Reading a minibinder interface on an Appr-1-p processing domain protein

The target is an Appr-1-p processing domain protein, possibly one domain of a longer chain. The site is a helix bearing both charged and nonpolar side chains, together with nearby loops.

Target sequence: MENSLKINKTTIVVKKGDITKENVDAIVNAANPYLQHGGGVAWAIVKDNPIIQKESDRLIMEIGRVEVGNAVYTTGGNLAKYVIHAVGPKWGEGDEERKLRNAIYNALKLATELKVKSIAIPAVSCGTYGFPKEKGTEIIINTIVDFLKNNKTTLELIKCVDIDDEVVEGFNKALNKVKMNFNG

Starting minibinder, 68 residues: SYRELVRKLIQAVAESDDPGDEEKVLEIFYRVLKENGRLDDEEFIEEFKGGEMYKWLYAIAIREAAER

A model of the two together, with the target as the first chain:
């Protein structure tokens, strides 16, 4: 039994799990500005798919870096058609809430431009980057909801997926708040 | 210009005789930064060393060298 909410034609689902095992068109990576995928979700995505790191290096050679708050894509090896590399803030750097919102918004915008129908999103910035898990998951859920209310999109399914129980609890709390405001 | 700087930094290390020697790599990076007028930019140098930019560019350069 998975917690879910439908907005327009898109279903948001919260689940505990390994994002690399989700059967979706695109997986969001929690990336750094130079797309060096050495730990956490990023390592889980590239460890058996070195082409993703190779494409990431080529992107950096071309564009220099990905600014915090932005997103780019590579192919997804055997995990998905695409990996969308969203660059979230480190906690303490300043303006973190806006930067996290922008990273998620730009990932969803890019997914729409790529005609993605399903996407899996982890708790960007809430791992080693230190964004408080309850606040970060709230921002992510609210950004998804705001995006769906204000934009046409190809997305039919958005999975908020993480292995961390505290993160999943945060996603669930945030989604439940949206459900309450939607009816009340 | 920023993308050109990043490319120059990566290429200079990738084309060096010993890209695995981190002390020599650091010397190469600072030479390229000097040639591109970046050594006097305190904010940039802080990002380069303190923001881990050096470590990330070094990782790319090592992979690029392996492909040569």
């Amino acid at each position: 039994m998975e917690n879910s909410l439908k907005i327009n034609k898109t279903t948001i689902v919260v689940k505990k799990g390994d994002i690399t095992k989700e059967n979706v068109d695109a997986i969001v990576n929690a990336a750094n500005p130079y797309l060096q995928h050495g730990g956490g979700v990023a390592w889980a995505i590239v460890k058996d798919n070195p082409i993703i790191q190779k494409e990431s290096d080529r992107l950096i050679m071309e564009i220099g870096r990905v600014e915090v708050g932005n997103a780019v894509y590579t192919t997804g090896g055997n995990l998905a058609k695409y990996v969308i590399h969203a660059v979230g803030p480190k906690w303490g750097e300043g303006d973190e809430e806006r930067k996290l919102r922008n990273a998620i918004y730009n990932a969803l915008k890019l997914a729409t431009e790529l005609k993605v129908k399903s996407i899996a999103i982890p708790a960007v910035s809430c791992g080693t980057y230190g964004f408080p898990k309850e606040k970060g998951t709230e921002i992510i859920i609210n950004t998804i909801v705001d995006f769906l209310k204000n934009n046409k999109t190809t997305l039919e399914l958005i999975k908020c997926v993480d292995i961390d129980d505290e993160v999943v609890e945060g996603f669930n709390k945030a989604l439940n708040k949206v459900k309450m405001n939607f009816n009340g | 210009s920023y993308r050109e700087l990043v490319r120059k930094l990566i290429q200079a290390v990738a084309e060096s005789d010993d890209p695995g020697d981190e002390e020599k790599v650091l010397e190469i990076f600072y030479r390229v930064l000097k040639e591109n007028g970046r050594l006097d930019d305190e904010e940039f140098i802080e990002e380069f060393k303190g923001g881990e930019m050096y470590k990330w560019l070094y990782a790319i350069a090592i992979r690029e060298a392996a492909e040569r």

Every structure and binding outcome here is computed, and none is measured. The binder's first helix lies against target Met61 and Ile63 through Arg65, while its fourth runs from target Tyr34 and Gln36 toward Asp57 and Lys54. Each trial alters the parent, meaning the best design so far, and is compared with it.

What happens with Arg3Ala, which shortens a first-helix side chain resting on target Ile63? The variant is predicted to bind far better and becomes the parent. Alanine still touches Ile63, and binder Arg7 now lies against target Met61 and hydrogen-bonds to its backbone. Removing bulk probably lets the helix settle more snugly.

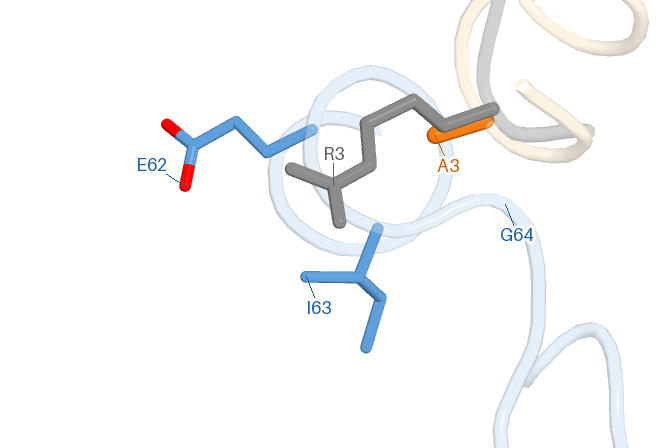
Arg3Ala is shown beside target Glu62, Ile63 and Gly64, with the old side chain gray, the new one orange and target residues blue. These views use one predicted model apiece and draw its polar contacts as dashes; the text counts only contacts that most of the models share.

How does the fourth helix take Glu52Tyr/Ile60Lys? Binder Glu52 forms a salt bridge with target Lys90, and binder Ile60 nestles among target Gln36, Asp57 and Ile60. The pair underperforms badly in silico, and no reliable complex emerges. A charge in a partly nonpolar niche could be responsible, as could the loss of the salt bridge.

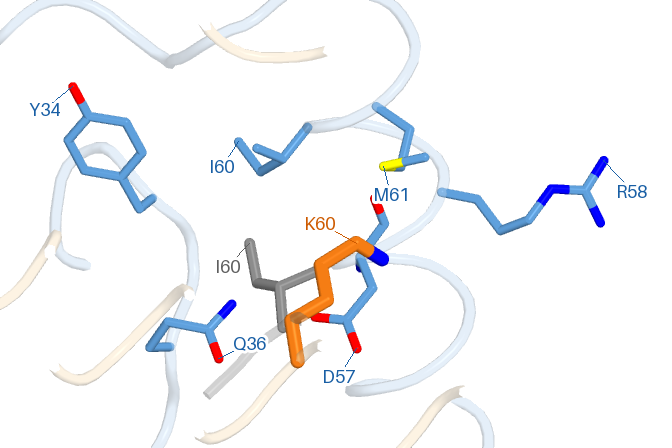
Ile60Lys is overlaid on the parent's pose near target Gln36, Asp57 and Ile60.

What about Tyr2Arg/Ile60Val, which trims that same isoleucine and replaces a first-helix tyrosine hydrogen-bonded to target Tyr34 and Arg65? Predicted binding is far worse, with the binder's placement uncertain. Valine may underfill the niche, or the new arginine may repel target Arg65.

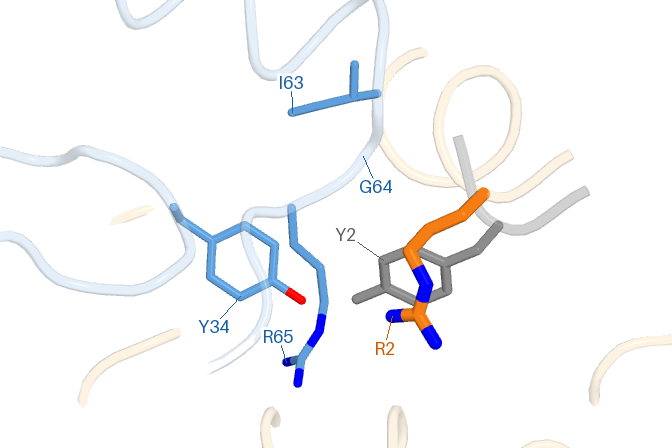
Tyr2Arg appears with target Tyr34, Gly64 and Arg65.

Does Tyr2Arg/Ala3Asp/Ile60Val, which also replaces the alanine against target Ile63, behave differently? It too falls far below the parent in silico and has no dependable pose. Aspartate seems a poor partner for isoleucine, but the other two changes already cause a large loss without it.

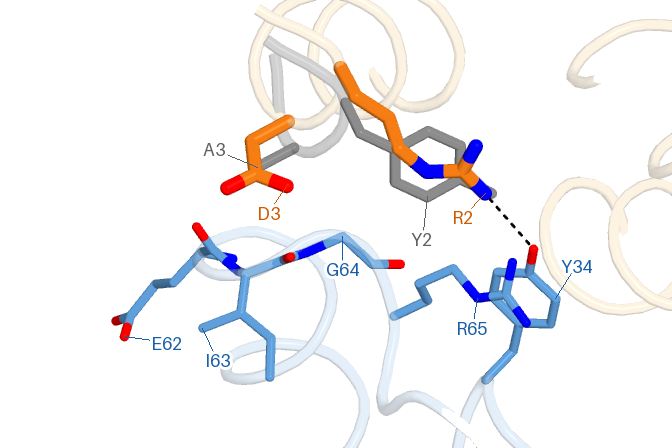
Tyr2Arg and Ala3Asp are drawn with target Tyr34 and Glu62 through Arg65.

What follows from Ala3Val/Ala59Val/Arg63Lys? Binder Ala3 touches target Ile63. On the fourth helix, Ala59 grazes target Gln36, while Arg63 hydrogen-bonds to that glutamine, leans on target Gln53 and pairs with target Asp57. The variant is predicted to bind much worse and cannot be placed with confidence. Lysine keeps the charge but lacks arginine's broad hydrogen-bonding group, and either valine might crowd the interface.

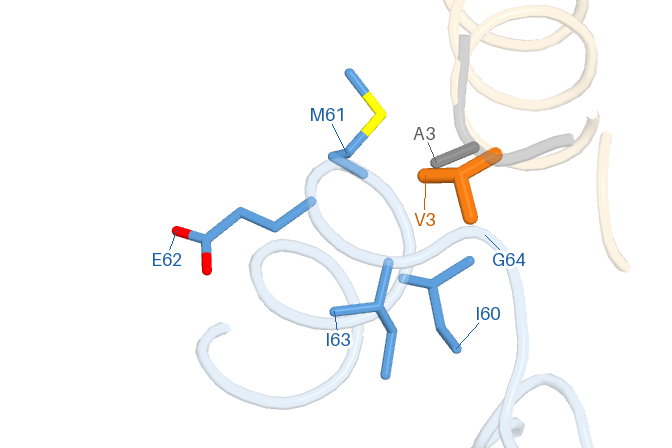
Ala3Val is laid onto the parent's pose beside target Ile60 through Gly64.

How does the first helix respond to Ala3Asp/Arg7Met/Ile10Ala? Its Ala3 meets target Ile63, and Arg7 and Ile10 both rest on target Met61, the arginine also bonding to the backbone. This design underperforms heavily in silico, leaving no trustworthy structure. A methionine side chain cannot donate that hydrogen bond and alanine covers less surface, so a looser hold on Met61 is plausible.

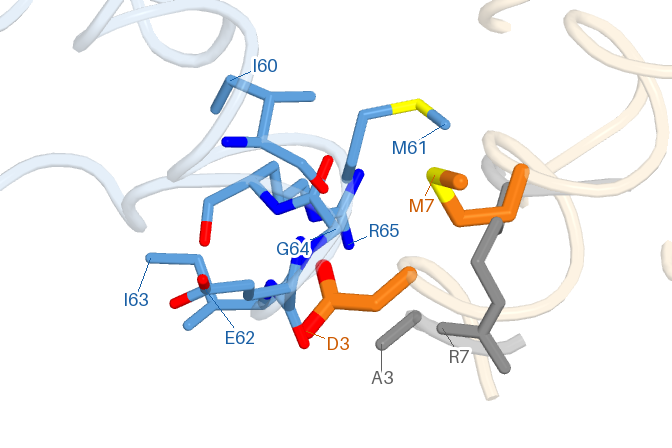
Ala3Asp and Arg7Met are superimposed on the parent's pose near target Met61, Glu62 and Ile63.

What does Tyr2Arg/Trp56Phe do? Binder Tyr2 bonds to target Tyr34 and Arg65, and Trp56, on the fourth helix, covers target Asn32, Pro33, Tyr34 and Gln36. Predicted binding is about the same, so the parent stays. Binder Arg2 keeps a hydrogen bond to Tyr34 despite the like charge of Arg65 nearby, and the phenylalanine gives up only Pro33. Since arginine is tolerated here, Ile60Val becomes the likelier cause of the earlier Tyr2Arg/Ile60Val loss.

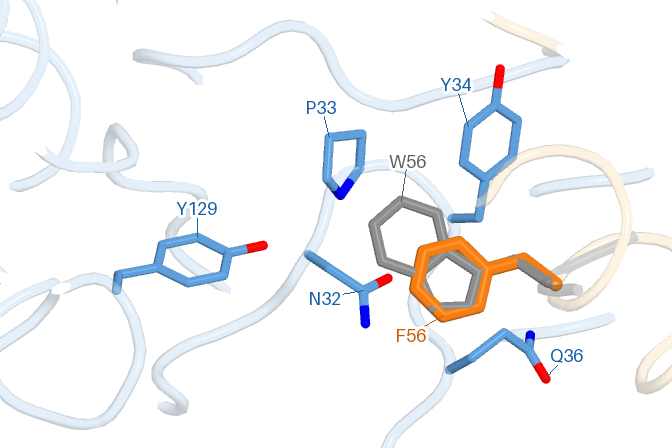
Trp56Phe is shown with target Asn32, Pro33, Tyr34 and Gln36.

What comes of adding aromatic rings through Arg7Tyr/Met53Phe? Binder Arg7 bonds to the backbone of target Met61, and Met53, on the fourth helix, sits against target Tyr34. The result is predicted to bind far worse, with no settled pose. The arginine's hydrogen bond may be missed, or a rigid ring may not fit where flexible methionine does.

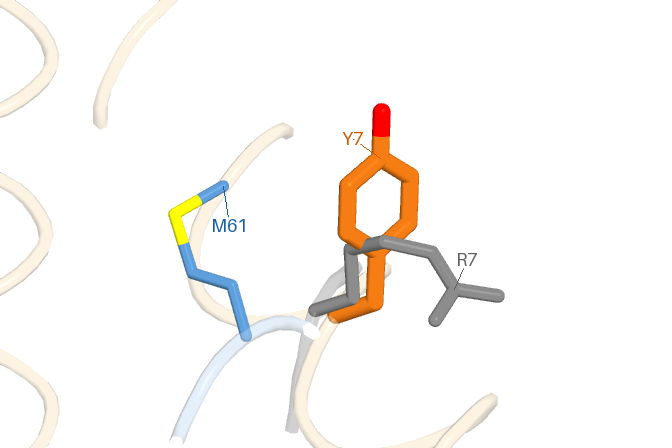
Arg7Tyr is drawn next to target Met61.

How does Val6Tyr/Glu67Trp fare, given that binder Val6 lies on target Gly64 and binder Glu67, near the chain's end, pairs with target Lys54? It underperforms by a wide margin in silico, and its contacts cannot be read reliably. Glycine allows a helix to approach closely, so tyrosine may be too large there, though the tryptophan could also contribute.

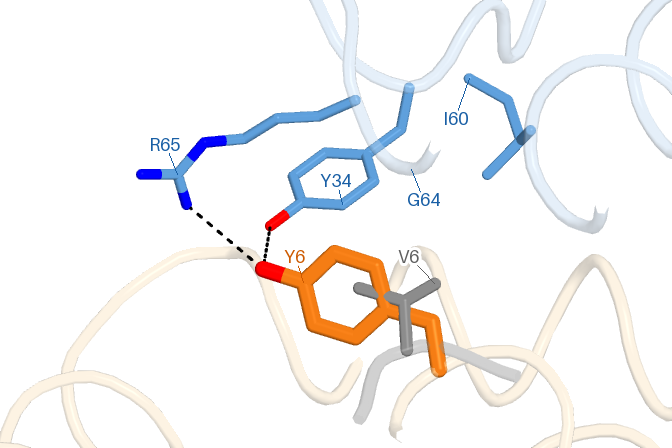
Val6Tyr appears among target Tyr34, Ile60, Gly64 and Arg65.

What is the effect of Trp56Thr/Arg63Leu, which replaces the ring covering the target's Tyr34 loop and the arginine linking target Gln36 and Asp57? Modelled binding is far worse, and no convincing complex forms. Leucine can make neither polar link. Both trials that alter binder Arg63 lose heavily, which points toward that residue without isolating it.

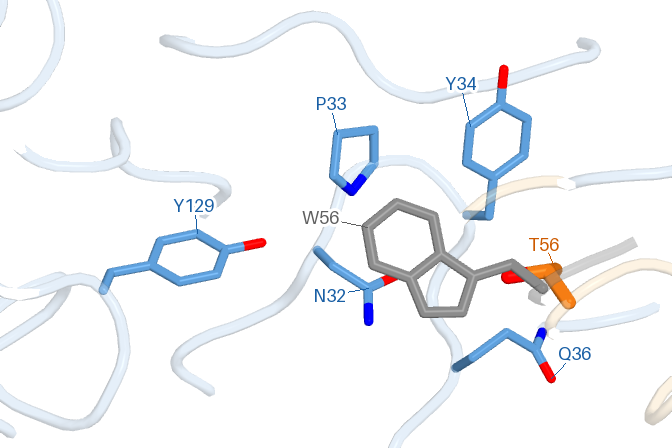
Trp56Thr is overlaid on the parent's pose by target Asn32, Pro33, Tyr34 and Gln36.

What if Ala3Phe alone offers target Ile63 a larger nonpolar partner than alanine? The variant underperforms sharply in silico and lacks a credible pose. Together with the gain from Arg3Ala, this suggests that binder position 3 has little room for a large side chain, whether charged or nonpolar.

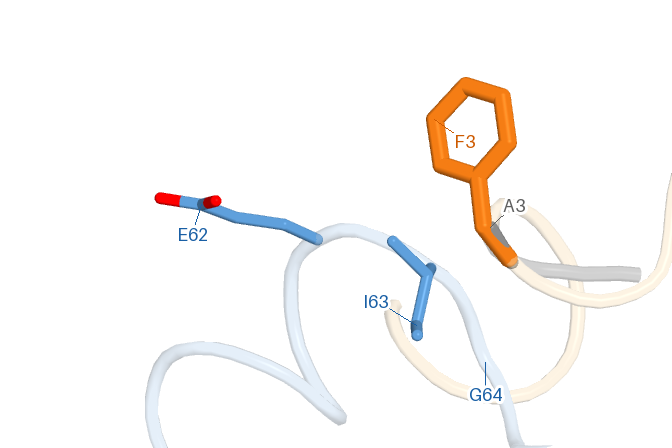
Ala3Phe is shown beside target Glu62, Ile63 and Gly64.

Does Val25Ala/Glu64Leu matter, when neither Val25 on the binder's second helix nor Glu64 on its fourth steadily touches the target? The pair is predicted to bind better and is carried forward. Ala25 still makes no steady contact, Leu64 brushes target Met61, and binder Glu67 loses its salt bridge to target Lys54. Leucine may suit the methionine better than an acid does, but so light a contact hardly explains the gain.

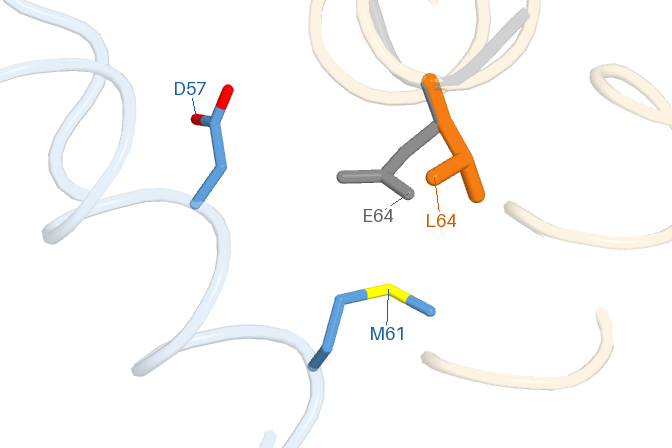
Glu64Leu is drawn with target Asp57 and Met61.

How does this parent take Tyr2Arg/Ile10Gln? Binder Tyr2 still bonds to target Tyr34 and Arg65, and binder Ile10 presses on target Met61. Predicted binding drops steeply, and the pose is unresolved. Because Tyr2Arg is tolerated alongside Trp56Phe, suspicion falls on putting polar glutamine against the methionine.

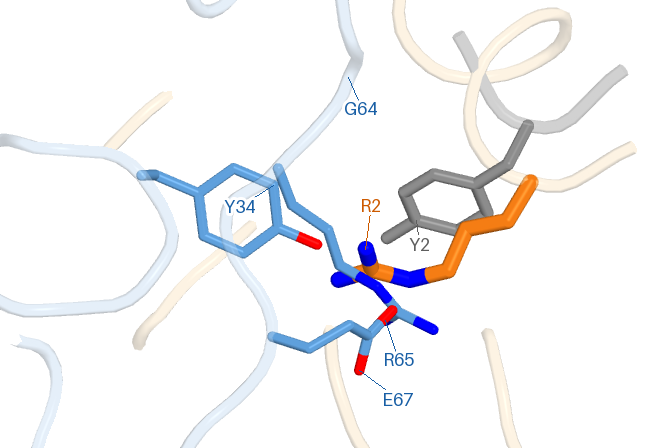
Tyr2Arg is laid onto the parent's pose near target Tyr34, Gly64 and Arg65.

What about Tyr2Phe/Ala3Val/Arg7Ser? In the parent, the tyrosine bonds to target Tyr34 and Arg65, the alanine meets target Ile63, and the arginine bonds to the backbone of target Met61 and Glu62. The variant underperforms in silico. Phenylalanine rests on target Gly64 and Arg65 without hydrogen bonds, valine fits against target Glu62 through Gly64, and serine scarcely reaches Met61. The missing hydrogen bonds are a likely cost.

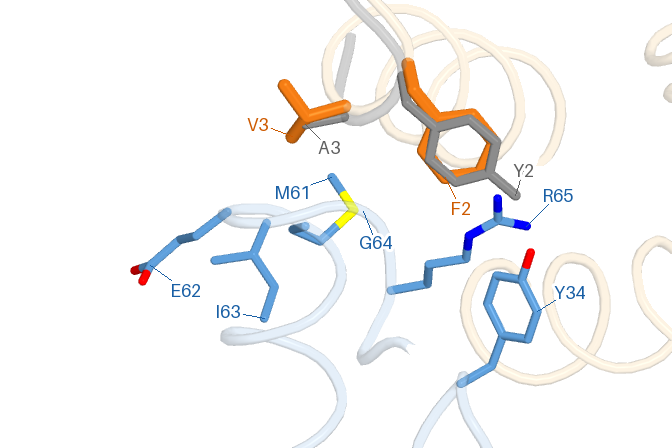
Tyr2Phe and Ala3Val appear with target Tyr34 and Met61 through Arg65.

What happens when Glu47Met/Glu67Gln removes two negative charges? Glu47, on the binder's third helix, forms a salt bridge with target Arg65, while binder Glu67 now only skims target Lys54. The design is predicted to bind worse. Methionine merely grazes Arg65, and the contact with Lys54 stays faint. Weaker attraction to these positive residues may explain the decline.

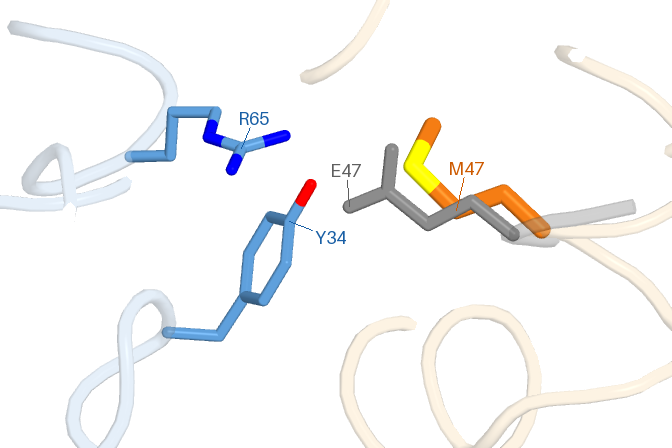
Glu47Met is shown with target Tyr34 and Arg65.

Where does Tyr2His/Gln11Glu/Trp56Ala lead? Binder Tyr2 bonds to target Tyr34 and Arg65, Gln11 on the first helix touches target Met61, and binder Trp56 spreads over the target's Tyr34 loop. The variant outperforms the parent in silico and replaces it. Histidine lies on target Gly64 and Arg65 and hydrogen-bonds to the latter, glutamate still touches Met61, and alanine retains target Tyr34 and Gln36. Binder Arg7 loses its bond to the Met61 backbone. These contacts do not account for the gain, and no single change can claim it, but the large ring appears dispensable.

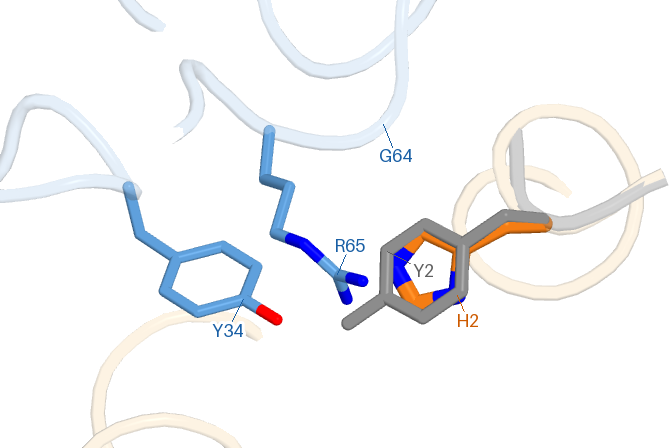
Tyr2His is drawn beside target Tyr34, Gly64 and Arg65.

What results from Pro19Arg/Gly20Tyr/Glu47Asp, which alters two binder loop residues without steady target contacts and shortens the acid paired with target Arg65? It is level with the parent in silico and is not kept. None of the new residues holds a target contact, but binder Arg7 regains its backbone bond to target Met61 and binder Glu67 settles against target Lys54. Those gains may offset the lost salt bridge.

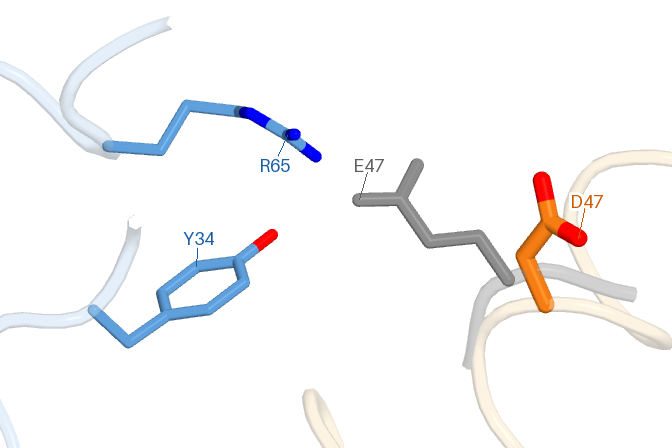
Glu47Asp appears with target Tyr34 and Arg65.

Does Glu15Asp/Pro19Arg/Gly51Glu shift anything, when these first-helix and loop positions have no lasting contact with the target? Predicted binding is essentially unchanged, and the parent stays. The new side chains likewise find no steady partner, which probably explains the tie, although binder Glu67 comes to rest on target Lys54.

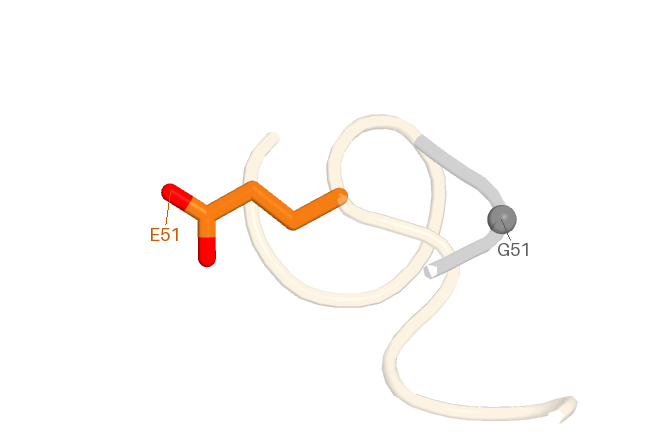
Gly51Glu is shown with the parent laid onto the variant's pose and no target residue near enough to draw.

The best design overall carries Tyr2His/Arg3Ala/Gln11Glu/Val25Ala/Trp56Ala/Glu64Leu. It is predicted to bind far better than the starting design, and its interface is modelled with confidence.

Final sequence: SHAELVRKLIEAVAESDDPGDEEKALEIFYRVLKENGRLDDEEFIEEFKGGEMYKALYAIAIRLAAER

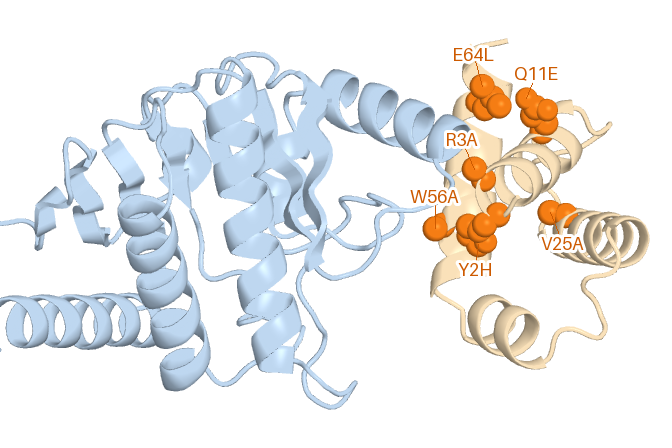
The whole final complex shows the target in pale blue and the binder in pale orange, with side chains that differ from the start as orange spheres.

On the binder's first helix, the predictions favor a close fit: alanine at position 3 against target Ile63, compact valine at 6 over target Gly64, and nonpolar isoleucine at 10 on target Met61. Of these, only position 3 is tested alone. They also favor a hydrogen-bonding side chain such as histidine at 2, near target Arg65, and keeping arginine at 7.

On the fourth helix, they favor isoleucine at 60 in the niche beside target Ile60, arginine at 63 linking target Gln36 and Asp57, and nonpolar Met53 and Leu57 against target Tyr34. Position 56 can be as small as alanine, and leucine is acceptable at 64. Binder glutamates at 47 and 52 pair with target Arg65 and Lys90, though the first of these bridges appears replaceable. The predictions argue most directly against bulk at binder position 3 and, with less certainty because the changes come in groups, against a large ring at 6, a smaller or polar residue at 10 or 60, and giving up the arginine at 63.